# Swaps in a minibinder against a Bacteroides pyogenes response regulator receiver domain

The binder covered a mixed surface on the receiver domain protein of a Bacteroides pyogenes response regulator. One target helix offered a largely nonpolar face, flanked by loops bearing lysines, aspartates and prolines.

Target sequence: MKKKILLIDDKPAIGKVVSVYLEDKYDLIYLENPLTAIEWLKQGNRPDLIILDLYMPHMPGKAFLKYLKESEPLASVPVVVLSSEEDATERIRLLEEGIADYILKPFDPLELKTRIKKVIE

Starting binder sequence: NSSGKYTDEEIARKLREIVEKYGFEDNPDIMEYLVFIESHFLNGLVNLKVLDILTSDDFYDELRKVLPATEKTEEFVKEFRELLEEVKRGMEAQ

Backbone model:
């Protein structure tokens, strides 16, 4: 059974393309809206990895991270953050708070695949 | 696989040239799309499924949402889409 990845990103075409090149190894669930993602998680769905765009309309990515952290058993799901913020302070803070990895946008598709593998396996 | 008419590097360069021609290189959302697409070409990751997405009405509606509602935007969308349609046709002929 393929490992399940939840991708939360506000650009649907990026999500669809990522799904095409990851579909051979992973069951990728793409959701554009973090509020829809919370709804999906509350239905009892449990991914093996969450890839979270930190800047999104409707809800800050930091608020979504807090929701995960406060919601057993979701607190144990590894989170890989995507962000355009280059400041090392924010990256270090999030890593210290327990995210599994931090990837700068714009990202290379093969780099993303490699980092997913290191986290989920 | 390249389209047969252009190499993957040439396609990536042409897409960037179109963005620059219309002056959208200062738009961070457009640049995110461009670099993502360029990376797929340069890594040999573009297939017909990817091209179906990148030539879809939905994708060009996404681009319009992050650009001004002007004739310039429509000209950009048309030119960007036409290049990727040409790549798709070349790939289908192989």
């Amino acid at each position: 059974m393929k490992k399940k990845i939840l991708l939360i990103d506000d650009k649907p075409a990026i999500g669809k393309v990522v799904s095409v090149y990851l579909e051979d190894k992973y069951d990728l669930i793409y959701l554009e809206n973090p509020l829809t993602a919370i709804e999906w998680l509350k239905q009892g769905n449990r991914p093996d990895l969450i890839i979270l765009d930190l800047y999104m309309p409707h809800m800050p990515g930091k608020a979504f991270l807090k929701y995960l952290k406060e919601s057993e058993p979701l607190a144990s799901v590894p989170v890989v953050v995507l962000s355009s913020e280059e400041d090392a302070t924010e990256r270090i803070r999030l890593l210290e708070e327990g995210i599994a990895d931090y990837i700068l946008k714009p990202f290379d598709p093969l780099e993303l695949k490699t980092r997913i593998k290191k986290v989920i396996e | 696989n390249s389209s047969g008419k252009y190499t993957d590097e040439e396609i990536a360069r042409k897409l960037r040239e179109i963005v620059e021609k219309y002056g959208f290189e200062d738009n961070p959302d457009i640049m995110e799309y461009l670099v993502f697409i360029e990376s797929h070409f340069l890594n040999g990751l573009v297939n017909l499924k990817v091209l179906d997405i990148l030539t879809s009405d939905d994708f060009y509606d996404e681009l319009r949402k992050v650009l001004p509602a002007t004739e310039k935007t429509e000209e950009f969308v048309k030119e960007f889409r036409e290049l990727l349609e040409e790549v798709k046709r070349g790939m289908e002929a192989q």

All structures and binding outcomes here were computed, not measured.

The binder's second helix lay across target I14, V17 and the stretch from K105 to L110. Its third helix met target V17 and V20, and its fourth reached target P12, A13 and K16. Every swap below is in the binder, and each candidate was built on and compared with the current lead, initially the starting design.

## V35→E

After V35→E, predicted affinity for the target was about the same. Valine had rested against target P106, and glutamate did too, presumably through the carbon stem of its side chain. Small contact shifts elsewhere brought no net benefit, and the starting design remained the current lead.

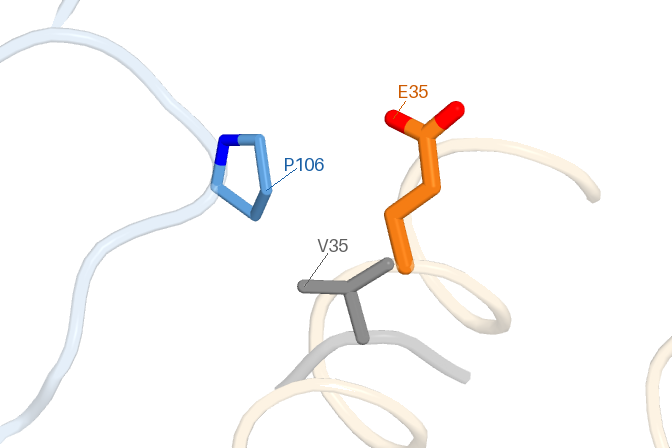
V35→E beside target P106, with the old side chain in gray, the new one in orange and target residues in blue. Only one of the repeated predictions is pictured each time, with dashes for its possible hydrogen bonds; the discussion ignores those that don't recur across predictions.

## E32→Y and H40→I

The way I read the prediction, E32→Y with H40→I was a gain for binding. Tyrosine gave up glutamate's salt bridges to target K11 and K105, but removed a negative charge near target D9 and extended the packing to P106 and F107. Isoleucine kept histidine's contacts with target Y21 and P109 while losing V17. Both swaps made the binder's face less polar, which may suit this patch, though this candidate could not separate their effects. It became the current lead.

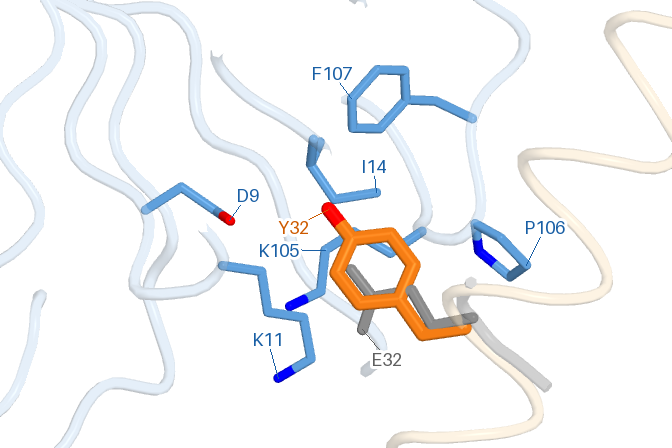
E32→Y among target D9, K11, I14, K105, P106 and F107.

## N47→D and E62→Q

With N47→D and E62→Q in place, the binder was predicted to underperform the current lead. Loop position 47 only grazed the target with either residue. Glutamine at 62 still lay against target P12 and A13 and kept the hydrogen bond to the A13 backbone, while binder I40 lost target P109. The contacts explained little, though the altered charges may have mattered. Neither swap was kept.

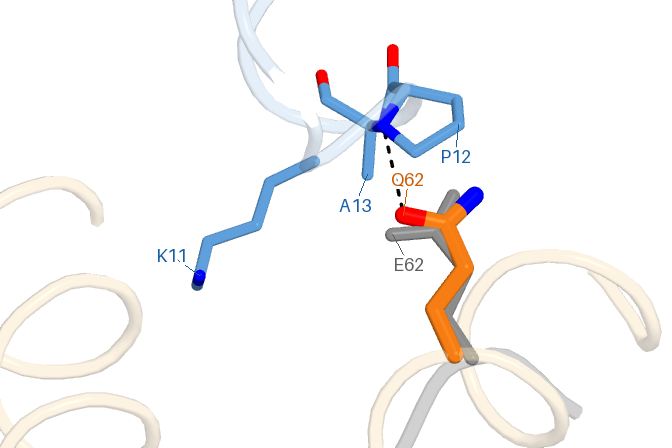
E62→Q near target K11, P12 and A13.

## L54→Q and E62→N

The model suggested that L54→Q with E62→N left affinity far lower than before. No reliable bound arrangement emerged, so the new contacts could not be read. Leucine 54 had only brushed target V17 and may have served mainly to support the binder's fold, while asparagine may have been too short to reach the target A13 backbone. The pair was discarded.

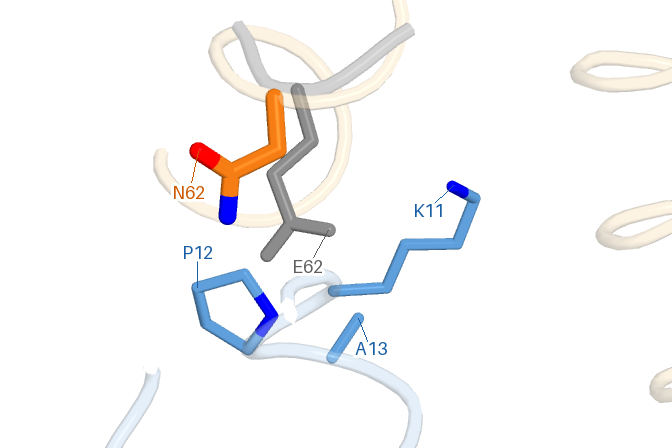
E62→N near target K11, P12 and A13, with the variant laid onto the earlier design's pose.

## V35→Y and F36→L

For the V35→Y and F36→L variant, the computed strength of binding persisted at about the same level. Tyrosine took over valine's contact with target P106. Leucine held target I14, V17 and P109 but fell short of V18 and F107, which phenylalanine had reached. A smaller hydrophobic residue seemed adequate at 36, unless the tyrosine was compensating. The current lead stayed.

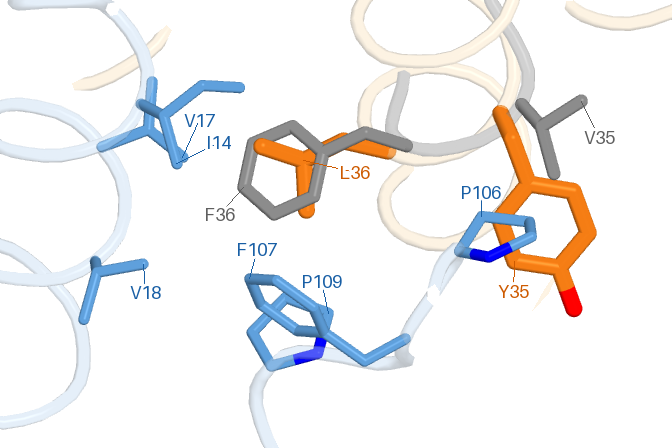
F36→L and V35→Y against target I14, V17, V18, P106, F107 and P109.

## F36→Q and E62→P

After F36→Q and E62→P, predicted affinity was much lower. Glutamine found a hydrogen bond to the target F107 backbone and touched I14 and P106, but abandoned V17, V18 and P109. Proline touched only target P12 and lost the bond to A13. A polar amide on a greasy patch and a proline in the fourth helix were both plausible liabilities, and neither was carried forward.

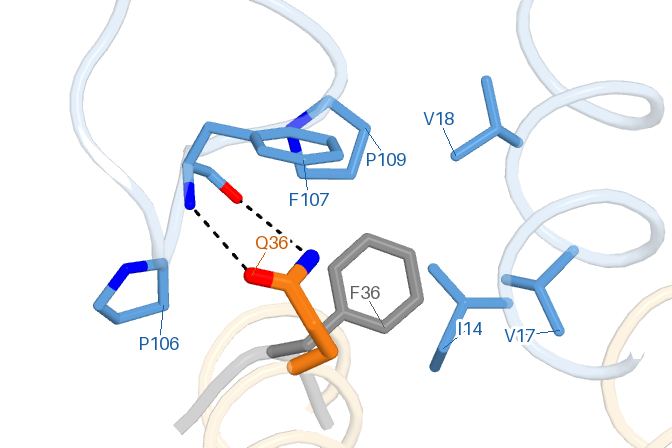
F36→Q with target I14, V17, V18, P106, F107 and P109.

## D29→P and E62→D

As I see the modelled result, D29→P with E62→D was a large loss for binding. Proline removed the salt bridge to target K11 and made no stable contact in its place. Aspartate kept the charge at 62 but, being a carbon shorter, scarcely reached target P12 and A13 and lacked the backbone hydrogen bond. Either loss could have driven the result, and the candidate was dropped.

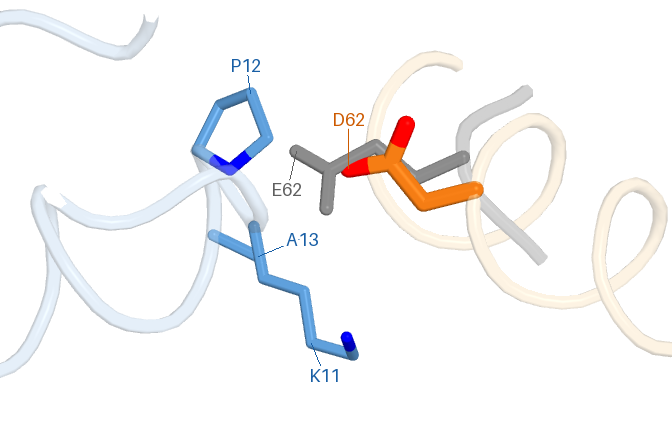
E62→D near target K11, P12 and A13.

## K49→H and E62→L

With K49→H and E62→L in place, the binder fell far short of the current lead in the prediction, and its position on the target was uncertain. Histidine, shorter and mostly neutral, would be a poor substitute for lysine in the salt bridge to target E23. Leucine's side chain could not hydrogen bond to target A13. These explanations rested on chemistry alone, and both swaps were set aside.

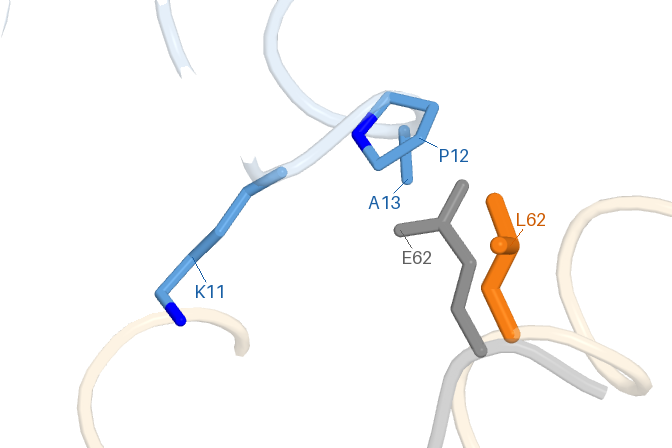
E62→L beside target K11, P12 and A13.

## E62→F

The model suggested that E62→F left affinity lower than before. The ring settled against target K11 and P12, giving up A13 and its hydrogen bond. Binder D29 also lost its salt bridge to K11, perhaps because the ring crowded that lysine.

This swap isolated position 62. Target A13 sits at the start of a helix, where exposed backbone NH groups welcome a carboxylate, so glutamate's combination of reach and charge probably mattered. That would also fit the losses seen with the other residues tried there. E62 stayed.

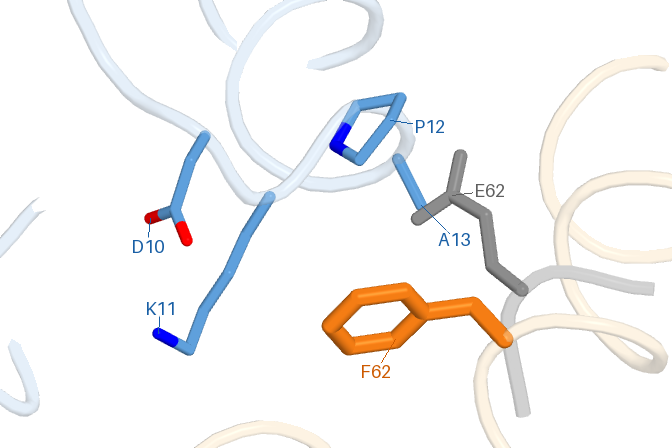
E62→F next to target D10, K11, P12 and A13.

## Y32→E

For the Y32→E variant, predicted binding strength was essentially unchanged. Restoring glutamate traded tyrosine's packing on target P106 and F107 for the salt bridges to K11 and K105, along with the like charge near D9. This candidate differed from the start only by H40→I, which pointed to isoleucine as the source of the earlier gain. The current lead kept Y32.

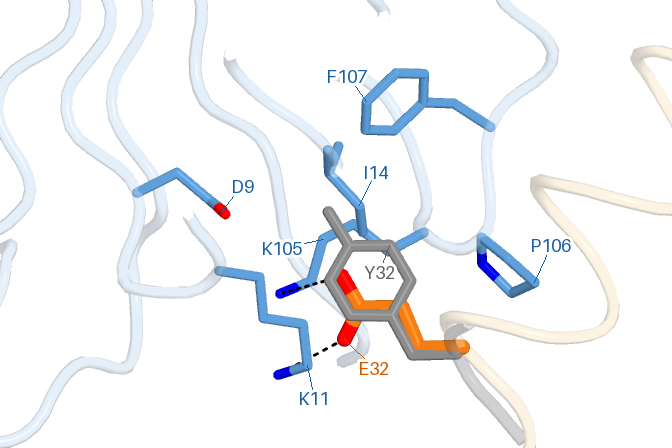
Y32→E among target D9, K11, I14, K105, P106 and F107.

## S39→D and I40→H

After S39→D and I40→H, the expected affinity was far lower. Histidine regained target V17, but presumably surrendered the benefit of isoleucine. Aspartate, like serine, only skimmed the target, yet it brought a negative charge toward target D108 and may have been repelled. Binder F36 also lost target P109. The blame could not be divided, and neither swap was retained.

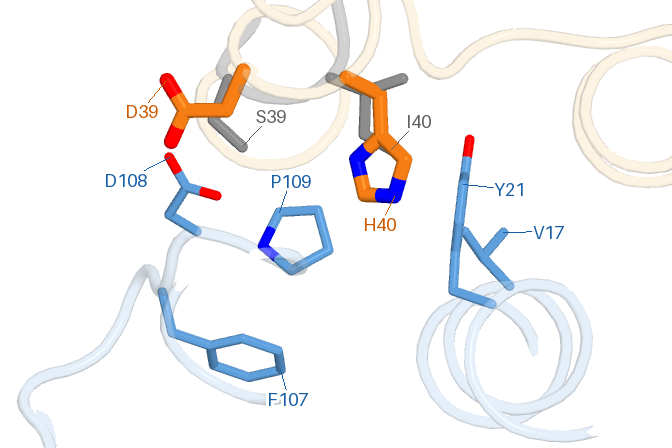
I40→H and S39→D near target V17, Y21, F107, D108 and P109.

## K49→R

By my reading of the prediction, K49→R was a non-event for binding. Arginine lay on target V20 and formed a salt bridge with E23, just as lysine had. Both residues offer a long stem and a positive tip, which seemed to be all this position used. Lysine stayed.

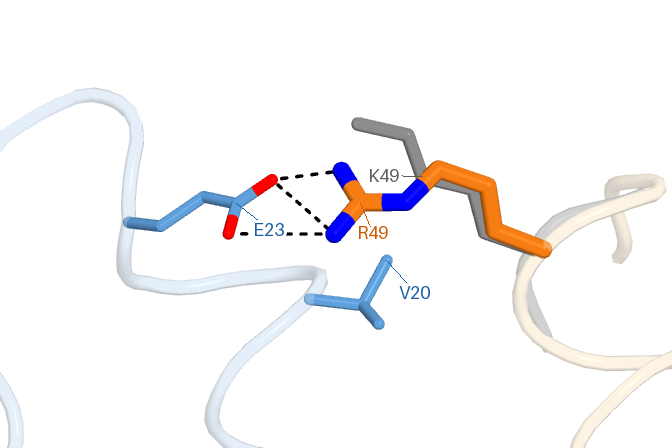
K49→R with target V20 and E23.

## Y32→E and V35→E

With Y32→E and V35→E in place, the binder was predicted to outperform the current lead. E32 again bridged to target K11 and K105, despite lying near the acidic D9 and D53, and E35 rested on target P106 as valine had. Binder S39 gained a hydrogen bond to the target F107 backbone, and binder N43 packed against D108.

Each swap had been neutral alone, although V35→E had been tested while position 40 was still histidine. The benefit therefore seemed to depend on context, possibly through a slight reseating of the second helix. This candidate became the current lead.

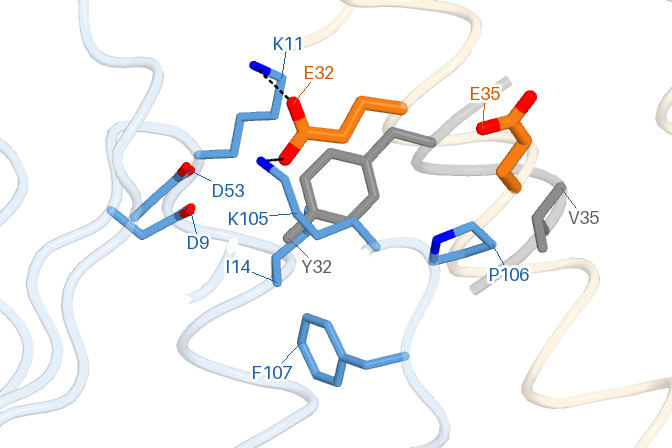
Y32→E and V35→E with target D9, K11, I14, D53, K105, P106 and F107.

## Y33→L and L45→E

The model suggested that Y33→L with L45→E left affinity about where it was. Leucine at 33 covered target K11 and I14, as tyrosine had. Glutamate at 45 kept the packing on target Y21 and L110, and brought a like charge near D108. The hydrogen bond from 45 to Y21 survived, as it used the binder's backbone. The pair was tolerated but not adopted.

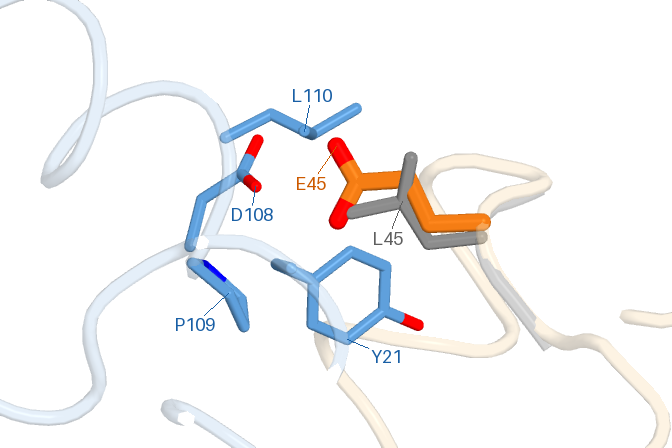
L45→E near target Y21, D108, P109 and L110.

## S39→T

For the S39→T variant, the modelled strength of binding grew. Threonine lost serine's hydrogen bond to the target F107 backbone and instead packed against D108, while binder F36 lost target V18 and binder N43 stopped packing on D108. The extra methyl group may have filled a small gap without adding charge, though the contacts did not clearly account for the gain. The candidate became the current lead.

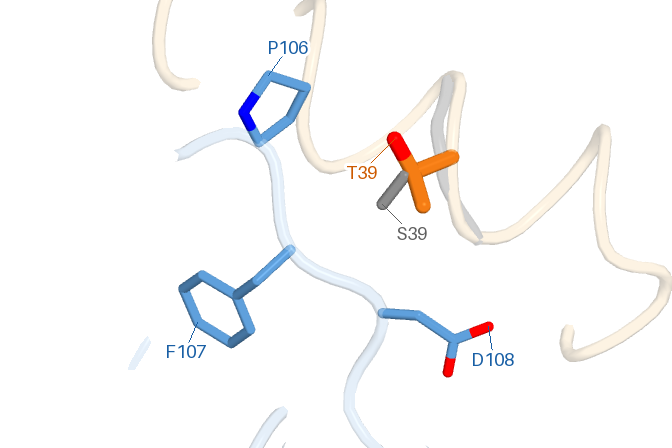
S39→T beside target P106, F107 and D108.

## D29→E

After D29→E, computed affinity was about the same. The longer acid kept the salt bridge to target K11 and remained near the like charge of D10, but no longer packed on K11. Charge appeared to matter more than length here, and D29 was retained.

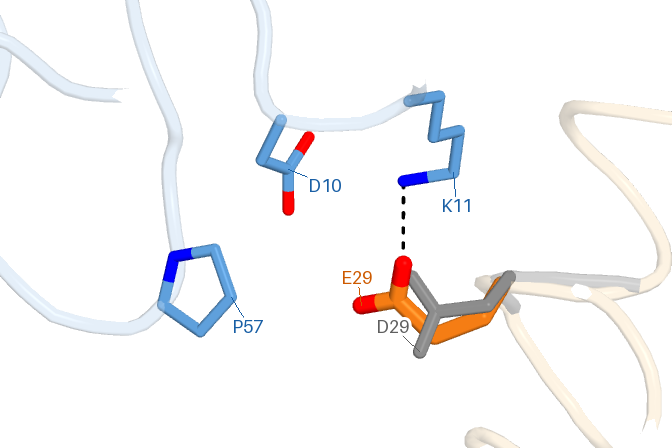
D29→E near target D10, K11 and P57.

## The final design and what the target wants

The best design was the S39→T candidate, which differed from the start by V35→E, S39→T and H40→I. It was predicted to bind far better than the starting design, with a confidently modelled interface.

Final binder sequence: NSSGKYTDEEIARKLREIVEKYGFEDNPDIMEYLEFIETIFLNGLVNLKVLDILTSDDFYDELRKVLPATEKTEEFVKEFRELLEEVKRGMEAQ

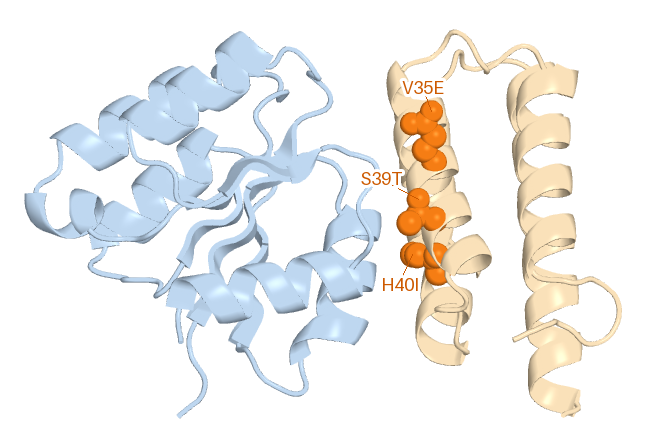
The final complex, with the target in pale blue, the binder in pale orange and side chains that differ from the start as orange spheres.

At the centre, the predictions favored hydrophobic side chains: phenylalanine or possibly leucine at binder 36 over target I14 and V17, and isoleucine at 40 against target P109. Binder V50, I53 and F59 covered the rest of the target helix but were never varied. Beside target D108, binder 39 did best as a small, neutral threonine.

Around the rim, they favored glutamate at binder 62 for the target A13 backbone, an acid at 29 for target K11, and lysine or arginine at 49 for target E23. With I40 present, glutamates at both 32 and 35 did best, the former pairing with target K11 and K105. Binder 33 and 45 appeared more forgiving.

The clearest thing to avoid was replacing E62, since every candidate that did so was predicted to bind worse, although only phenylalanine was tested alone. Glutamine at 36 or 54, aspartate at 39 or 47, proline at 29 and histidine at 49 each appeared only in unfavorable pairs, so they remained suspects without individual proof.